# Minibinder design against a Streptomyces barstar family protein

The target is a barstar family protein from Streptomyces.

Target sequence: MEEVVHLDGGQISTKSGFYCALGEAVNGPGGYFGSNLDALADCISSGFGEGPPARIIWRNFQASQESLDRAFLDSIVGLMREFRVDLATC

Starting binder sequence: SKKRIEAYTKGIYDLLKDMPDLEERKAYLILSLKTKLSPIQRIRVKITLKVVEELIKERKAQQ

Co-folded model of the target and the binder:
């Protein structure tokens, strides 16, 4: 597992797009790291690969905010905080 | 292990089953296999490719 991974908000406009991007960032091409909040929590706590990254940097975050539901984004932030994954937006 | 691979495979299936761009994903994965991948990365790509191919087959069978 990489300690720090990057997401490009310009490429993330749907929930499925988020999970695809995260899976690729953590586990490489076509990689998987959850397909919903429960699966993501499982991956972080005891999951596949090398477990969660220490830090996620979500670049171009405003682009994602324009497309993604606030409740979903709040859920992702809350989950990362709960499991002590550092989520940075820029 | 077989259990971890099966769970990983199911996760990918659930993630991709409704995606509209499966042929593009297939092409990307095939190209990824021609790059330098670690042994574990190669296994992960092969798992995803197998799922994508099965989903394409399923959609054609439903047409």

All structures here are computer models, and every effect on binding is a prediction drawn from them, not a measurement.

1. The mutation V to Y at position 45, in the binder's third helix, is predicted to diminish binding sharply. V45 rests against P29 in a target loop, whereas the tyrosine variant cannot be placed reliably on the target. A large ring probably does not fit where the compact valine sits. The starting sequence remains the working design.

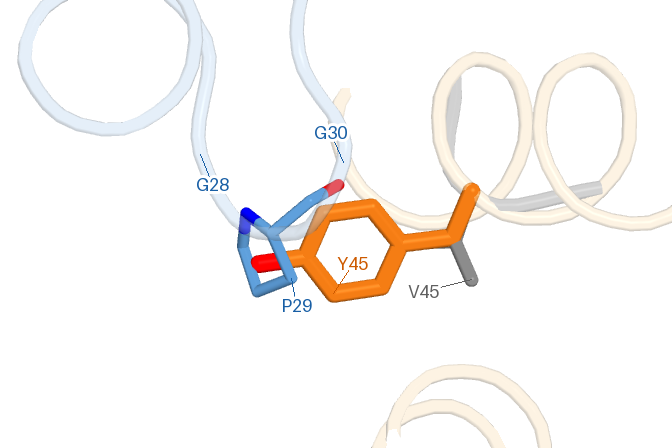
V to Y at position 45, with the variant overlaid on the earlier pose near target G28, P29 and G30; the old side chain is gray, the new one orange and the target's residues blue. The close-ups each come from a single predicted structure, whose polar contacts are dashed; the description keeps to bonds found in a majority of the models.

2. Changing G to K at position 11, in the first helix, gives a better predicted binder. Glycine only grazes target Y32 and S35, while lysine lies against Y32, plausibly using its long hydrocarbon stem to cover the ring. Binder Y8 gains a hydrogen bond to the target's G30 backbone, L15 reaches target Y32 and R25 meets target C20, although binder Y28 and R44 lose contact with target P29 and N27, respectively. This variant becomes the working design.

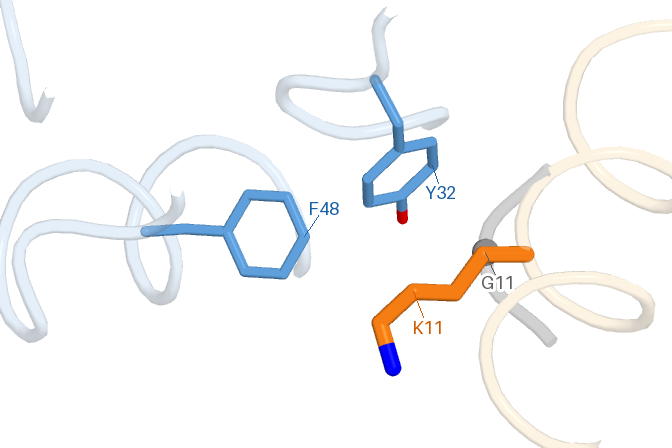
G to K at position 11, with target Y32 and F48.

3. D to N at position 18, in a binder loop, is predicted to be tolerated, leaving binding about the same. Both side chains merely brush target S16, so the negative charge seems to matter little at this edge of the interface. The working design keeps D18.

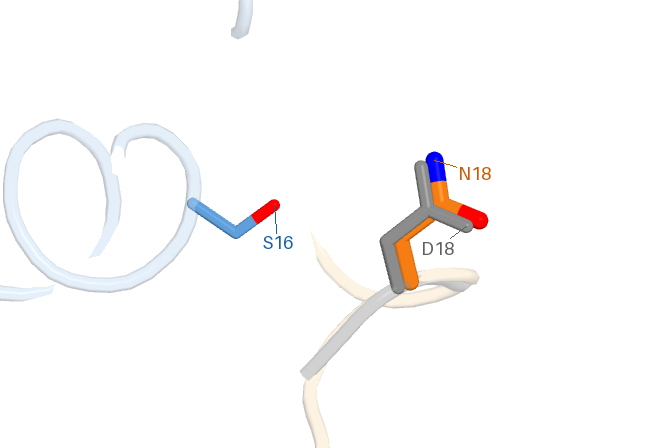
D to N at position 18, beside target S16.

4. With Y to E at position 8, in the first helix, the variant is a much poorer predicted binder. Y8 hydrogen-bonds to the target's G30 backbone and nestles against target Y32 and F48. Glutamate keeps only a glancing contact with Y32, and a salt bridge between binder R25 and target E24 also disappears. A charged carboxylate is probably a poor substitute for a ring on this aromatic patch. Y8 stays.

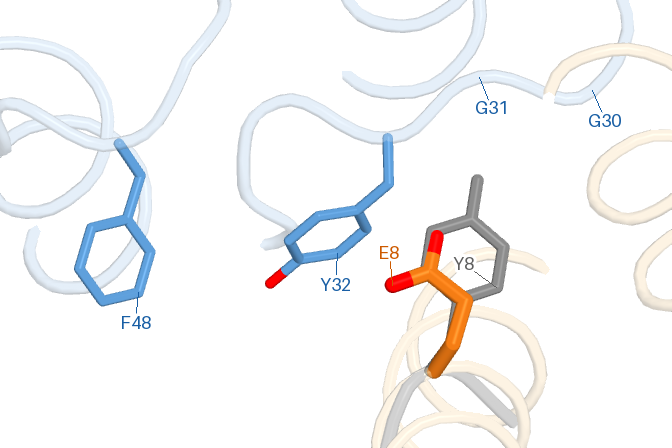
Y to E at position 8, with target G30, G31, Y32 and F48.

5. The mutation K to D at position 11 is predicted to be very damaging. Aspartate still meets target Y32, but binder L15 loses that ring. Binder R25 and Y28 give up their salt bridge and packing, respectively, with target E24, though Y28 regains target P29. Touching Y32 is evidently not enough: lysine's length, its positive charge against an acidic target, or both may matter. K11 is retained.

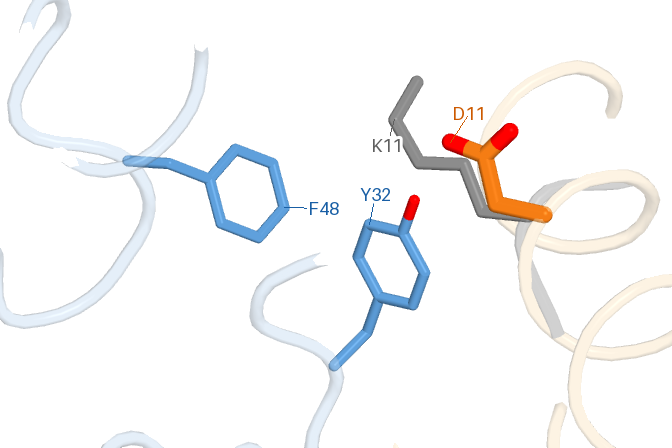
K to D at position 11, with target Y32 and F48.

6. Mutating L to Q at position 29, in the second helix, is predicted to diminish binding greatly. L29 has only a faint contact with target G30, yet the glutamine variant yields no dependable complex. That contact does not explain so large an effect; perhaps the leucine supports the binder's own hydrophobic core. The mutation is dropped.

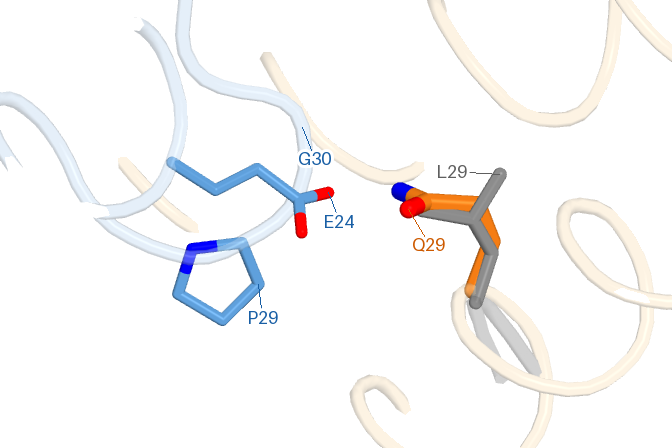
L to Q at position 29, overlaid on the earlier pose near target E24, P29 and G30.

7. S to T at position 32, in the second helix, is predicted to be advantageous. The local contact does not explain this, since serine sits against target P29 and threonine only skims it. Elsewhere, binder K11 takes over from Y8 against target F48, and binder loop residues P20 and L37 meet target T14 and P29, respectively. Binder T48 loses both its packing and its backbone hydrogen bond with target G30. The added methyl group may subtly reseat the binder. The working design now carries K11 and T32.

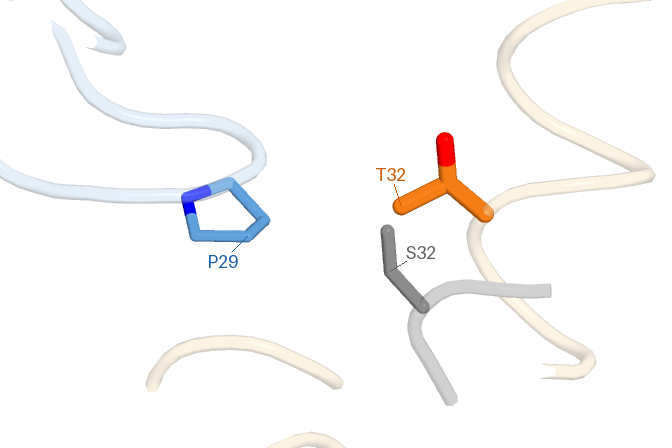
S to T at position 32, beside target P29.

8. Reverting K to G at position 11, with T32 present, makes a far poorer predicted binder. Lysine's packing against target Y32 and F48 gives way to light contact with Y32 and S35. Binder Y8 returns to F48 but loses its hydrogen bond to target G30, and binder M19 and P20 leave target S16 and T14. Binder Y28 and T32 settle against target P29, apparently without compensating. Lysine thus seems to matter in this background too, and it is kept.

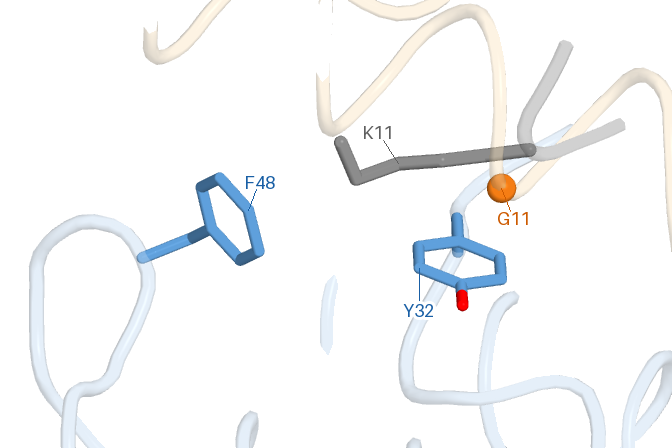
K to G at position 11, with target Y32 and F48.

9. The variant with R to Q at position 25, in the second helix, is a much poorer predicted binder. R25 lies against C20 in a target helix, and with glutamine no credible binding arrangement emerges. The shorter, neutral side chain may lack the reach or the attraction to nearby target E24, arginine's salt-bridge partner in an earlier model. R25 remains.

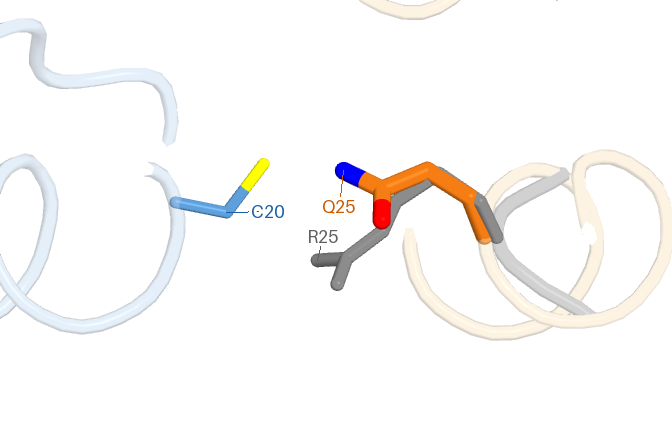
R to Q at position 25, overlaid on the earlier pose near target C20.

10. Exchanging Q to H at position 41, in the third helix, leaves predicted binding essentially unchanged. Histidine keeps glutamine's contact with target P29, extends to G28 and hydrogen-bonds to the backbone of target N27. Extra contacts need not bring a gain, perhaps because this spot is open to water, which competes for hydrogen bonds. The working design keeps Q41.

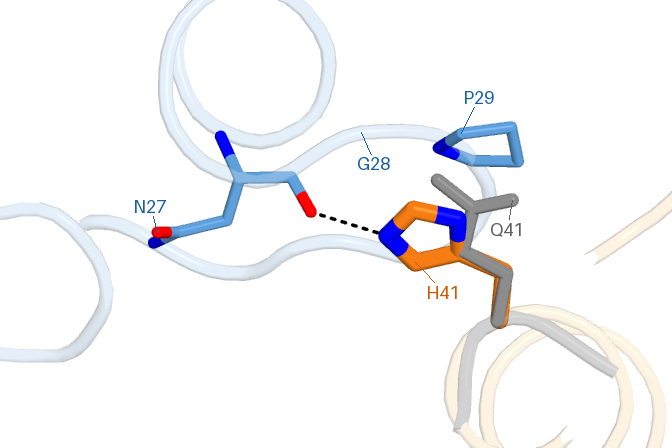
Q to H at position 41, with target N27, G28 and P29.

11. L to I at position 37, in a binder loop, is predicted to be tolerated, with no clear gain or loss. Either isomer leans on target P29, suggesting that this hydrophobic contact is not sensitive to where the side chain branches. L37 stays.

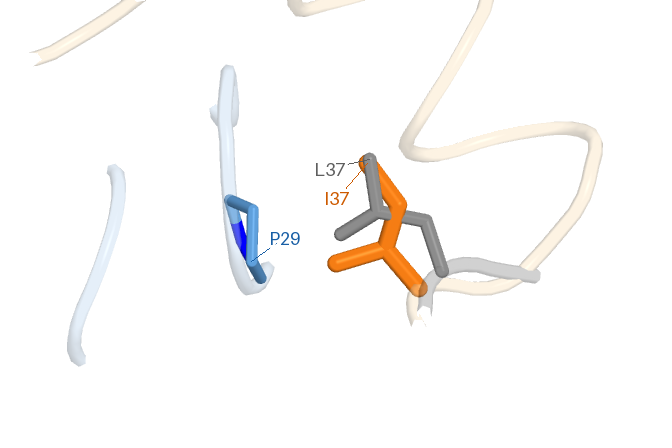
L to I at position 37, beside target P29.

12. The mutation R to L at position 25 is predicted to diminish binding severely. Arginine's contact with target C20 gives way to a complex that cannot be modelled with any certainty. Leucine could in principle suit a cysteine neighbor, but it fares as poorly as polar glutamine, which points to a need for length or positive charge. The working design is unchanged.

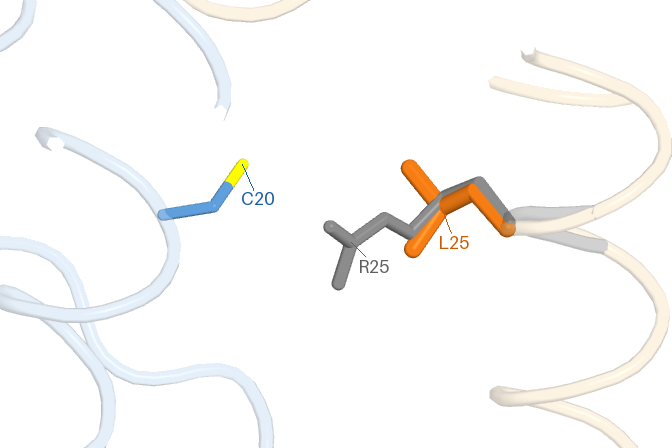
R to L at position 25, overlaid on the earlier pose near target C20.

13. With Q to F at position 41, predicted binding is about level with the working design. Phenylalanine covers target G28 as well as the P29 that glutamine touches, and binder R44 gains a hydrogen bond to the target's N27 backbone. An amide, an imidazole and a phenyl ring all perform similarly, so the position appears permissive. Q41 is retained.

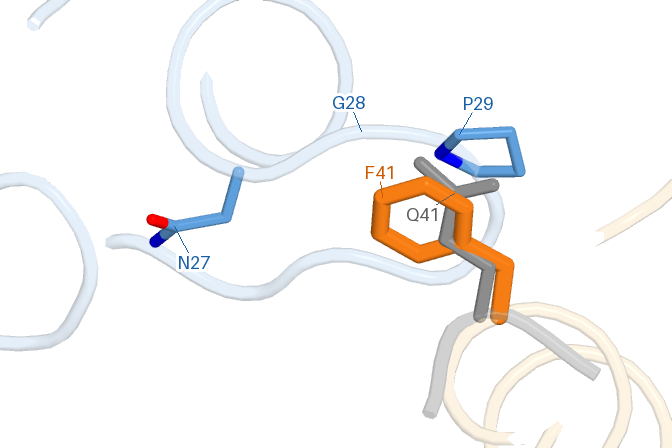
Q to F at position 41, with target N27, G28 and P29.

14. Changing L to Q at position 15, in the first helix, is predicted to be highly damaging. Leucine tucks against target Y19, C20 and S35. Glutamine makes no persistent contact with the target, and the binder docks differently. This largely nonpolar site probably offers little to a polar amide. L15 stays.

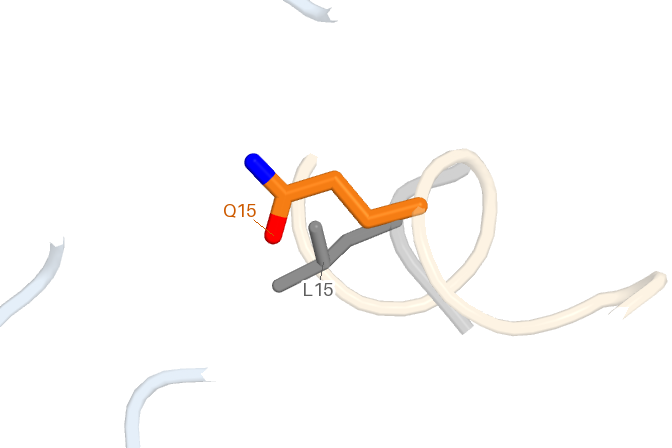
L to Q at position 15, with the old binder overlaid on the new pose and no target residue near enough to draw.

15. K to Y at position 11 produces a far poorer predicted binder. Lysine fits against target Y32 and F48, but the tyrosine variant finds no trustworthy placement. Aromatic neighbors do not guarantee that another ring will suit. Taken with glycine and aspartate, this suggests a preference for a long, flexible, positive side chain, and K11 is kept.

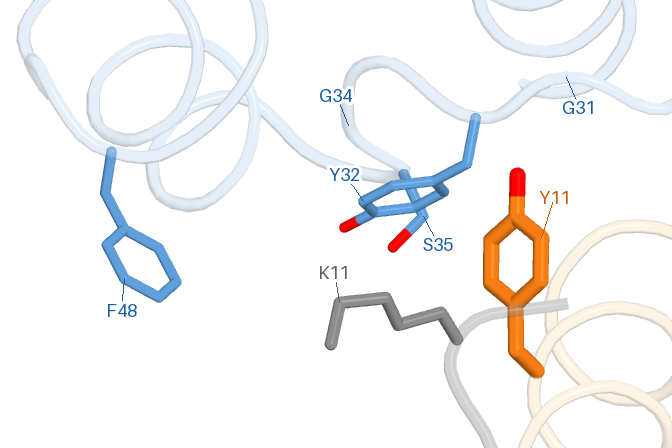
K to Y at position 11, with target G31, Y32, G34, S35 and F48.

16. The mutation L to A at position 15 is predicted to diminish binding strongly. Where leucine spans target Y19, C20 and S35, alanine leaves the model without a reliable docking. Alanine is nonpolar but small, and glutamine is large enough but polar, so the site seems to need both bulk and hydrophobicity. The working design retains L15.

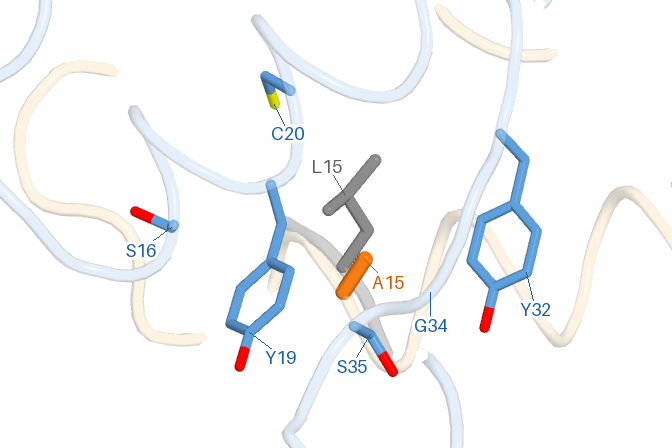
L to A at position 15, overlaid on the earlier pose near target S16, Y19, C20, Y32, G34 and S35.

17. Mutating V to H at position 45 is predicted to be severely damaging. Valine's contact with target P29 is lost as the binder shifts to another pose, where histidine only brushes target C20 and E24. As with tyrosine, a bulkier, more polar ring seems unable to take valine's place. V45 stays.

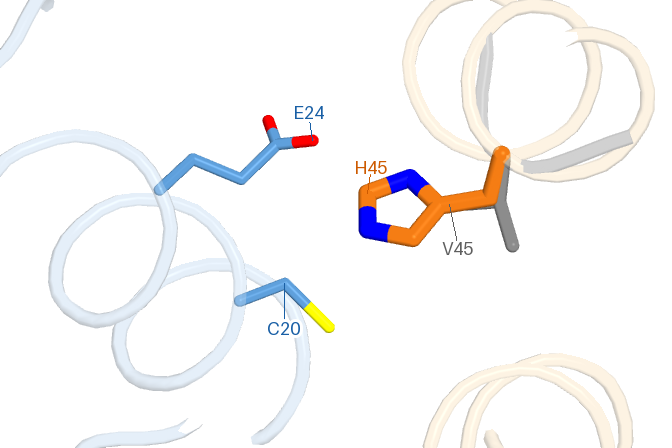
V to H at position 45, with the old binder overlaid on the new pose near target C20 and E24.

The best design overall carries G to K at position 11 and S to T at position 32. It is a far better predicted binder than the starting design, and its interface is modelled with confidence.

Final binder sequence: SKKRIEAYTKKIYDLLKDMPDLEERKAYLILTLKTKLSPIQRIRVKITLKVVEELIKERKAQQ

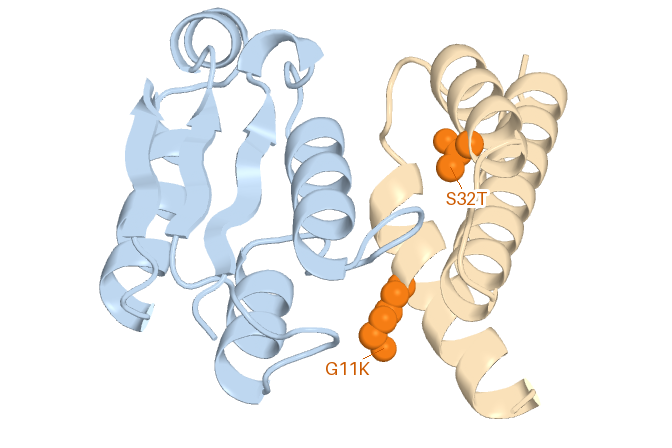
The whole final complex, with the target pale blue, the binder pale orange and the side chains that differ from the start as orange spheres.

Against this target, the predictions favor a first helix that covers the aromatic patch. Binder Y8 supplies a ring against target Y32 and hydrogen bonds to the G30 and Y32 backbone, while a long, flexible, positive K11 lies against Y32 and F48. Binder I12 also meets Y32, though it is untested. Position 15 calls for a bulky hydrophobic side chain against target Y19, C20 and S35.

In the second helix, the predictions favor arginine at 25 beside target C20, leucine at 29 and threonine over serine at 32, the last two perhaps acting indirectly. Binder Y28, also untested, hydrogen-bonds to target E24. Around target P29, position 45 is best served by compact valine, while 37 accepts leucine or isoleucine and 41 accepts glutamine, histidine or phenylalanine. Peripheral position 18 takes aspartate or asparagine.

The predictions argue against acidic residues at binder positions 8 and 11, glycine or tyrosine at 11, small or polar residues at 15, shorter neutral residues at 25, glutamine at 29 and bulky rings at 45.